Mutations in a nanobody designed against an AcrR family regulator

The target was an AcrR family transcriptional regulator from Rhizomicrobium, possibly a single domain of it.

Target sequence: MPRTLSQEDIAEFREQACAAASRLFAERGTDGVTMRALAEVMGISPMKPYHYFRDKEEILATSVMRAFNRFVSAVEEAEKEPGSALERAYAKRRAYVAFALAEPDSYRIMFEMPYPDLNKYPELAEAVERCRWTMRRSMDALIAEGLVEGNPSTLGYVFWCSLHGPVSLYLAGKLDSEAQLETLLDLGIKGLLAGLAPAQA

Starting nanobody, numbered sequentially along the chain: QVQLVESGGGLVQAGGSLRLSCAASGITVSGYPMAWYRQDPGKQRALVARIMPSGSLVYDDSVKGRFTISRDNAKNTVHLQMNSLKPEDTAVYYCNALNLKEVKIYWGQGTQVTVSS

Predicted complex (target, then binder):
Amino acid sequence: MPRTLSQEDIAEFREQACAAASRLFAERGTDGVTMRALAEVMGISPMKPYHYFRDKEEILATSVMRAFNRFVSAVEEAEKEPGSALERAYAKRRAYVAFALAEPDSYRIMFEMPYPDLNKYPELAEAVERCRWTMRRSMDALIAEGLVEGNPSTLGYVFWCSLHGPVSLYLAGKLDSEAQLETLLDLGIKGLLAGLAPAQA
Amino acid sequence: QVQLVESGGGLVQAGGSLRLSCAASGITVSGYPMAWYRQDPGKQRALVARIMPSGSLVYDDSVKGRFTISRDNAKNTVHLQMNSLKPEDTAVYYCNALNLKEVKIYWGQGTQVTVSS
């Protein structure tokens, strides 16, 4: 029987809905997901999700925002690593990989799908901006320590590509093992550090 | 096995000078990026100066014109000449070597520099 919604019931439903939605969006893309499909996989009435969300776009935006917040929290914790900028960058890489392996559906909706209109979802826009700043801080620190040279924003994308490529291939089943993933990540970083080092005097 | 051993720290009055030395074994100082970092209590280590195998130099803005990093290839040592010392220069100073081929980072034990006013 339906009952009056408590704050605990609302929070629990939204969490369960975002988890189920992340899987569906990751598997089917945005166009392949409907509110009815979400209700079906959750085992609830087709109208129940509309009590909590306006539409699938709001669910996607909420799911992506929550995933970014968990990701950024893990990266910011890794950023507390004592030592040099390079040691912090390695700690952040470990957190990046750990997140992708623990939450592959979250990873896909964050990095392999277009976002909902950020002007409509300021909390999502804020979470995305926090994520961009974690990478920018890494690049600024490496530049300040004389290890790489270049535009910090561009460098951030170059290093992200070196993580995203191997990780996305691994999650797609295109690599033989986690050991192969680590080898690709290591060789990628080594090559970038060598090629982006400041010009020799 | 790579070892870095710092020496030359101590107590000095403001305006004075100190020369830190880092004796390296297991690597050749001419072949690796060598650096001095400092660490204040509760903070991360911060670059003070770096010398590249090419001879290129990097200094933190706060020490430019006062500190000079150099290396002595014959003795396999790296030095930090610290002139015009200020109380703000008080910290533990660490020698650092970076193997970029293997992306390995080596640290010395650190040496205390204390600048009294």

All structures and binding changes described here were computed predictions, not measurements.

The first design carried Ser56Asn/Ile105Lys. In the starting nanobody, the initial working design, Ser56 in CDR2 hydrogen-bonded to the target's Ala201 backbone, and Ile105 in CDR3 lay against target Leu86 and Glu87. The variant was predicted to bind far less tightly. No reliable complex emerged, although a charge beside Leu86 may have been unfavorable.

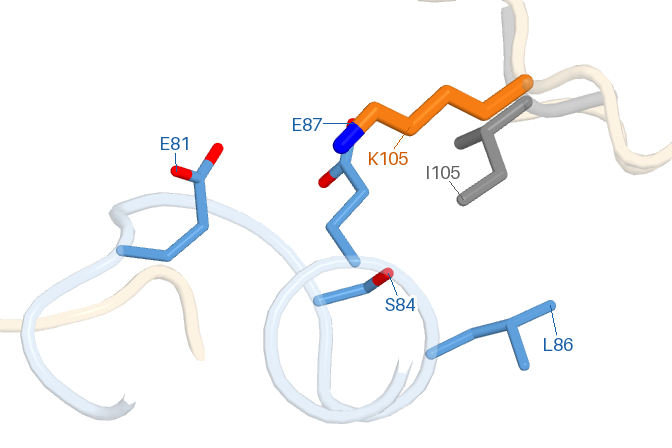
Ile105Lys overlaid on the earlier pose near target Leu86 and Glu87, with the old side chain gray, the new one orange and target residues blue. These views use one predicted model apiece and draw its polar contacts as dashes; a bond that most other predictions lack is treated as absent in the text.

Arg50His/Ile105Leu changed the same CDR3 position along with CDR2 Arg50, which formed a salt bridge with target Glu145 and a hydrogen bond to its backbone. According to the model, binding decreased sharply. The nanobody's placement was uncertain; the shorter, mostly neutral histidine probably could not replace arginine.

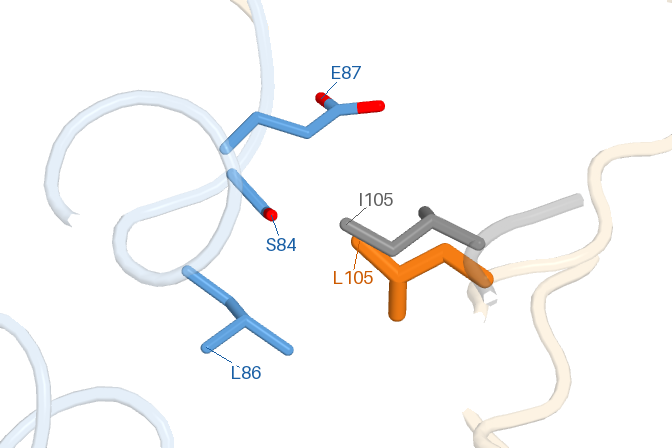
Ile105Leu near target Ser84, Leu86 and Glu87.

Arg50Trp/Leu100Gly replaced that Glu145 partner and a CDR3 leucine that grazed target Lys190. Predicted binding was much weaker than the working design's. No dependable pose was found, and either the lost charge or a more flexible CDR3 could have contributed.

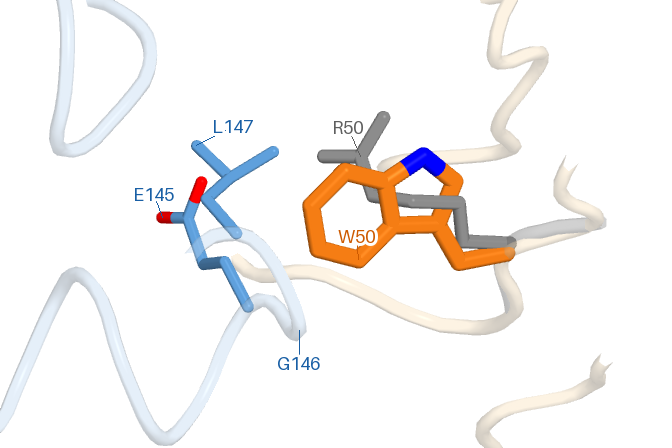
Arg50Trp overlaid on the earlier pose near target Glu145, Gly146 and Leu147.

Arg50Phe/Val103Lys altered the arginine together with CDR3 Val103, which rested on target Leu86, Tyr90, Lys190 and Leu193. The predicted result was far poorer binding. The complex was poorly defined, but phenylalanine offered Glu145 no hydrogen bond, and lysine would have brought like charge close to Lys190.

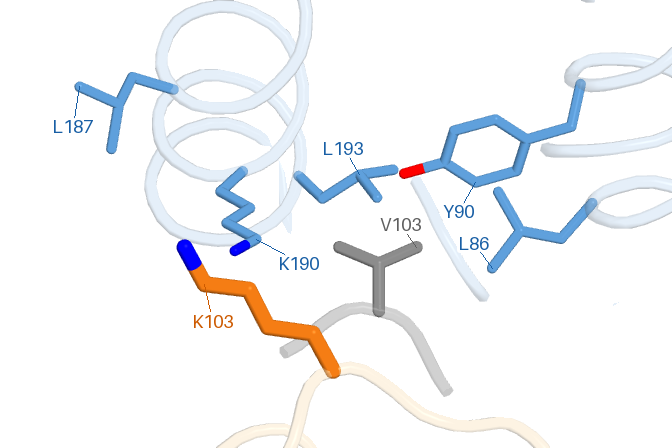
Val103Lys overlaid on the earlier pose near target Leu86, Tyr90, Lys190 and Leu193.

Met52Tyr/Ser56Gly changed two CDR2 residues: Met52 had no consistent target contact, while Ser56 bonded to the target's Ala201 backbone. Modelled engagement strengthened, and this became the working design. Tyr52 hydrogen-bonded to the target's Gly146 backbone and lay against Gln200 and Ala201, whereas Gly56 only brushed Gln200. Nanobody Leu100 gained contact with target Leu193, while nanobody Gln44 and Leu98 lost target Glu81 and Leu147, respectively. Tyrosine's reach and hydroxyl plausibly suited these target loops, although its effect was not isolated.

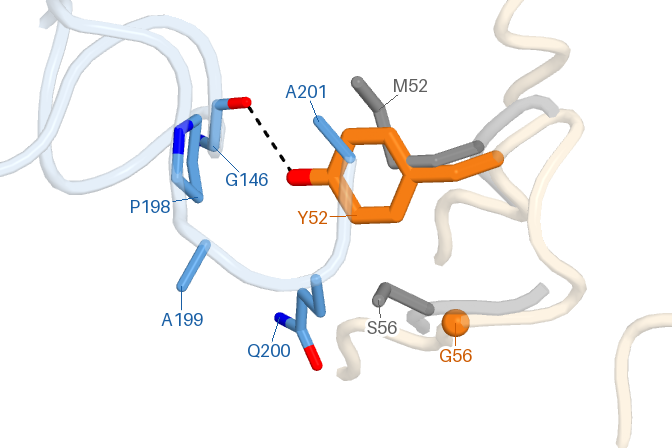
Met52Tyr/Ser56Gly near target Gly146, Gln200 and Ala201.

Leu100Val shortened the CDR3 residue now touching target Leu193. Its predicted hold was about as firm as the working design's, and it was not retained. Val100 made no stable contact, but nanobody Glu102 formed a salt bridge with target Lys190, perhaps compensating.

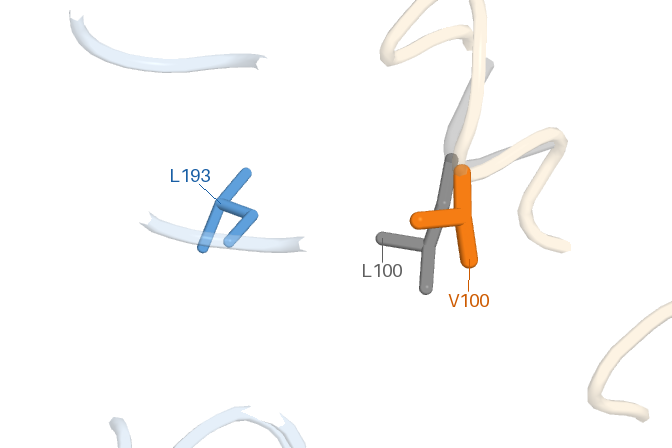
Leu100Val near target Leu193.

Tyr52Leu/Ile105Phe replaced the CDR2 tyrosine bonded to target Gly146 and the CDR3 isoleucine on target Leu86 and Glu87. The variant was expected to bind far less tightly. Its pose was unreliable; leucine lacked the hydroxyl, and phenylalanine may have been too bulky.

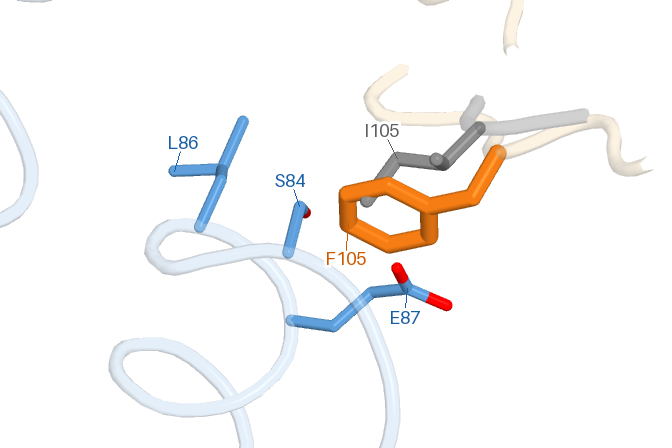
Ile105Phe near target Ser84, Leu86 and Glu87.

Val103Ile enlarged the CDR3 residue that now contacted target Tyr90 and Lys190. The model indicated increased binding, and the mutation joined the working design. Ile103 kept both partners, while nanobody Leu100 lost target Leu193. The contacts did not explain the gain, though the extra carbon may have fitted more snugly against the tyrosine ring and the lysine's aliphatic stem.

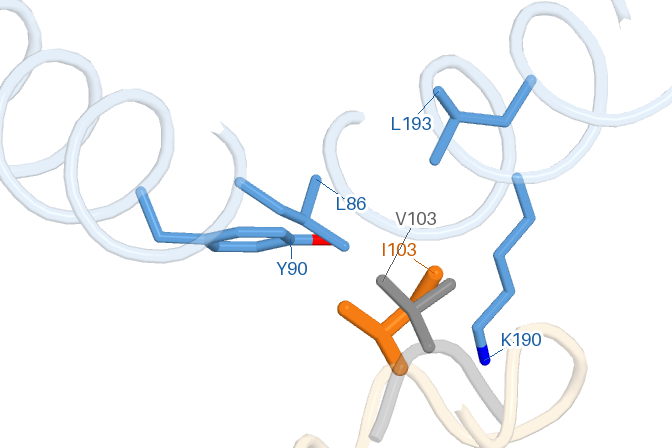
Val103Ile near target Leu86, Tyr90, Lys190 and Leu193.

Tyr52Val/Ile103Tyr changed that isoleucine and the CDR2 residue spanning target Gly146, Gln200 and Ala201. Computed binding was much weaker than the working design's. No trustworthy arrangement resulted; valine was probably too short at 52, and tyrosine may have crowded position 103.

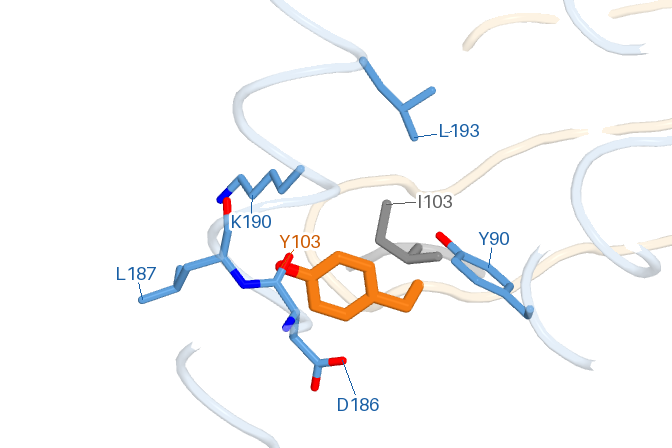
Ile103Tyr near target Tyr90, Lys190 and Leu193.

Tyr52Phe/Ser54Asn removed the tyrosine's hydroxyl and replaced CDR2 Ser54, which hydrogen-bonded to the target's Gln200 backbone. The prediction was for far poorer binding. Phe52 barely reached Gly146, and Asn54 touched Gln200 without bonding to it. Both backbone hydrogen bonds were gone, suggesting that packing alone was insufficient here.

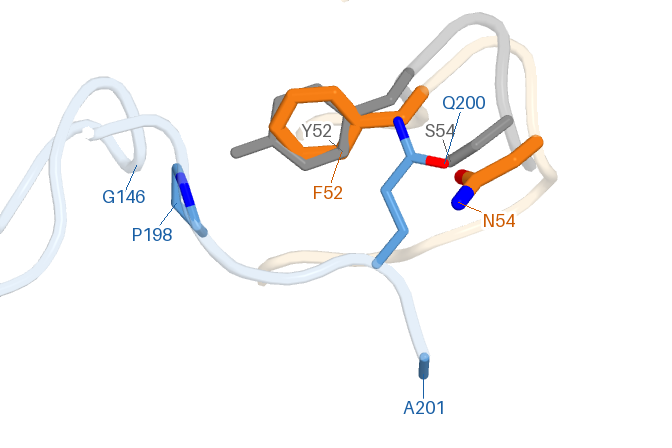
Tyr52Phe/Ser54Asn near target Gly146, Gln200 and Ala201.

Tyr52Thr/Val58Leu exchanged the same tyrosine and CDR2 Val58, which skimmed target Gln200. Predicted engagement fell steeply. Thr52 bonded to the target's Gln200 backbone and touched Ala201, while Leu58 lay against target Glu145. These contacts apparently could not replace tyrosine's link to Gly146.

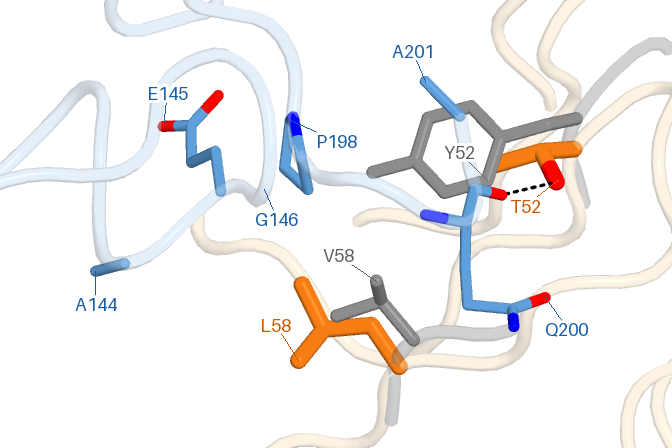
Tyr52Thr/Val58Leu near target Glu145, Gly146, Gln200 and Ala201.

Ser54Glu/Val58Ser altered two CDR2 neighbors of target Gln200, the first bonded to its backbone and the second in slight contact. Against the working design, the modelled hold was much looser. The binding geometry was unresolved, but a long, charged glutamate was unlikely to reproduce serine's close hydrogen bond.

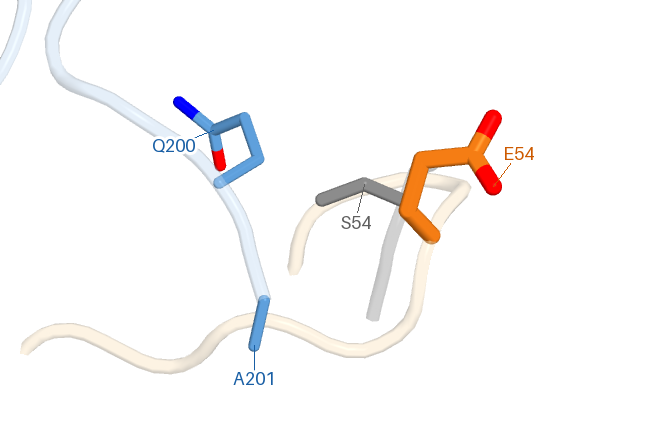
Ser54Glu near target Gln200 and Ala201.

Arg50Asn/Leu57His replaced the arginine, still bonded to the target's Glu145 backbone, and CDR2 Leu57, which grazed target Gln200. The variant was predicted to bind far less tightly. Like the other Arg50 replacements, it gave no credible pose, suggesting a need for arginine's reach and charge, although each came with a second mutation.

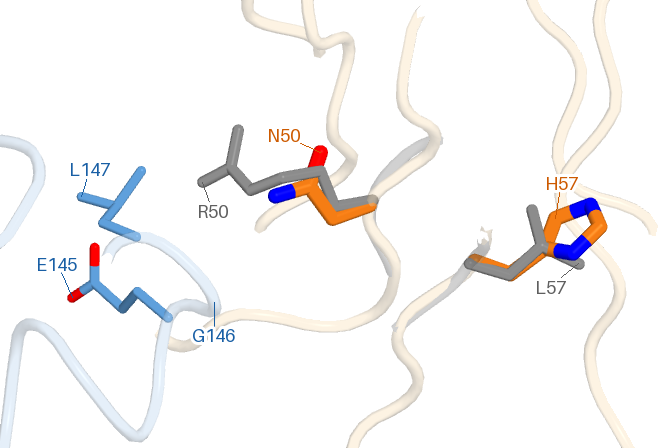
Arg50Asn/Leu57His overlaid on the earlier pose near target Glu145, Gly146 and Leu147.

Val58Ser/Ile105Val trimmed the CDR2 residue skimming target Gln200 and the CDR3 residue on target Leu86 and Glu87. The model left binding essentially unaffected, and neither mutation was kept. Ser58 lightly touched target Gly146 and Gln200, and Val105 retained only Glu87. This tolerance of Ser58 pointed to Ser54Glu as the likelier cause of the earlier pair's decline.

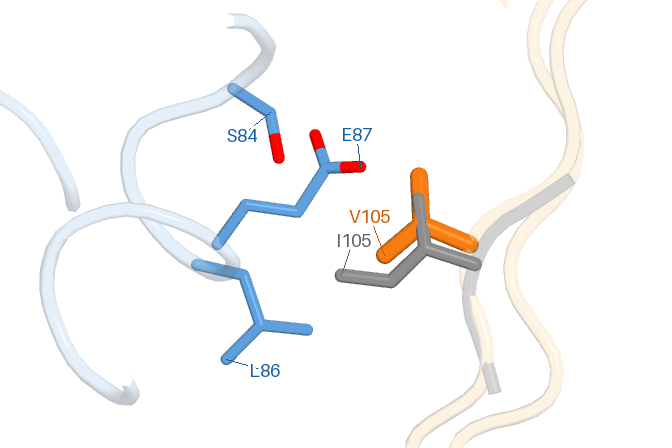
Ile105Val near target Ser84, Leu86 and Glu87.

Gly56Tyr/Val58Ile enlarged two CDR2 residues that each just reached target Gln200. Expected binding was much weaker than the working design's. Tyr56 lay against target Gln200 and Ala201, and Ile58 against target Gly146, but nanobody Tyr52 lost its Gln200 contact. The added bulk may have competed with Tyr52 for the same surface.

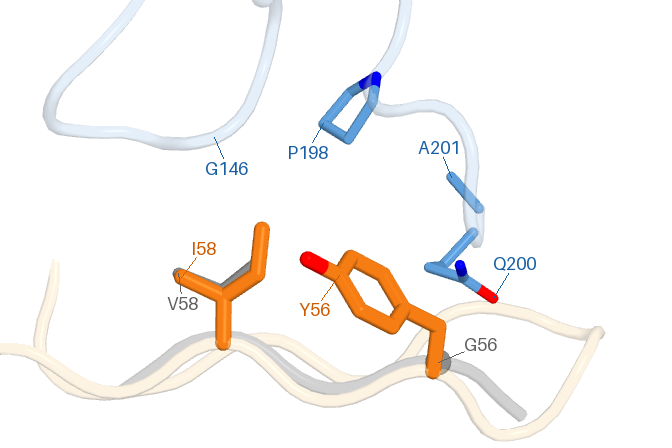
Gly56Tyr/Val58Ile near target Gly146, Gln200 and Ala201.

Pro33Tyr/Val58His changed CDR1 Pro33, which had no persistent target contact, and CDR2 Val58, at the edge of target Gln200. The predicted result was greatly improved binding, and both mutations entered the working design. Tyr33 rested on target Leu147, while His58 hydrogen-bonded to the target's Ala144 backbone and contacted Gly146. Nanobody Leu98 and Leu100 also picked up target Leu86 and Leu193, respectively. New hydrophobic cover and a bond near the end of a target helix could both have helped; their contributions were not separated.

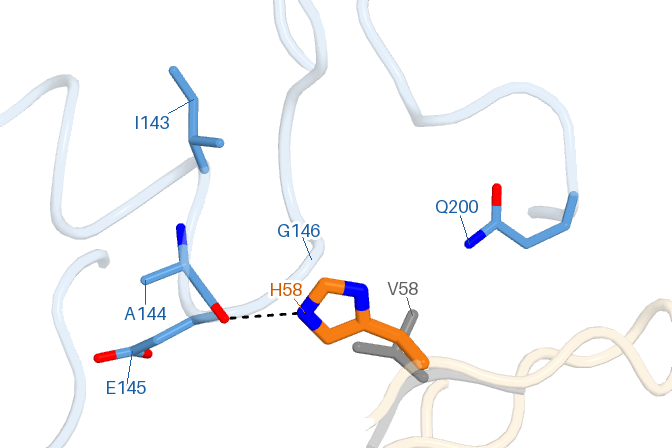
Val58His near target Ala144, Glu145 and Gly146.

This design, Pro33Tyr/Met52Tyr/Ser56Gly/Val58His/Val103Ile, was the best overall and was predicted to bind far better than the starting nanobody, with a confidently modelled interface.

Final sequence: QVQLVESGGGLVQAGGSLRLSCAASGITVSGYYMAWYRQDPGKQRALVARIYPSGGLHYDDSVKGRFTISRDNAKNTVHLQMNSLKPEDTAVYYCNALNLKEIKIYWGQGTQVTVSS

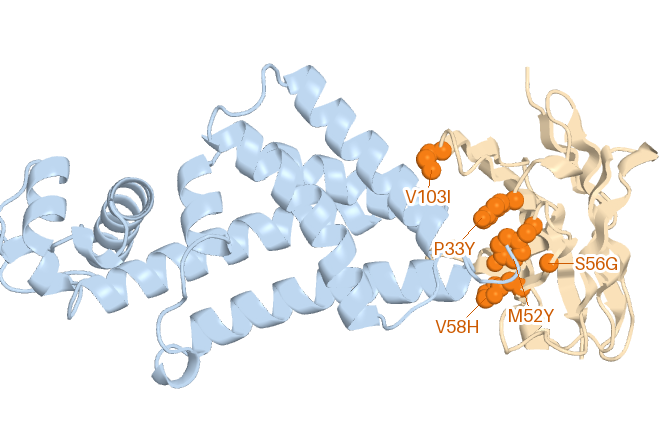
The final complex, with the target pale blue, the nanobody pale orange and side chains differing from the start as orange spheres.

The predictions favored a binder whose CDR2 hydrogen-bonded to the target's backbone: Arg50 to Glu145, Tyr52 to Gly146, Ser54 to Gln200 and His58 to Ala144. They also favored an aromatic residue at 33 over target Leu147, a small residue at 56, and medium-sized, branched hydrophobic residues at 103 and 105 against target Leu86, Tyr90 and the nonpolar parts of Glu87 and Lys190. Position 100 tolerated valine. Framework residues, never varied, completed the interface: Tyr37 and Leu47 met target Glu145, Gln44 met Glu79 and Arg88, Arg45 met Gly83, and Trp107 bonded to Glu87. The predictions disfavored replacing Arg50, Tyr52 or Ser54, adding bulk at 56, or placing lysine or an aromatic ring at 103 or 105 (even leucine at 105 appeared only in a poorly predicted binder), though all of these cautions rested on paired mutations.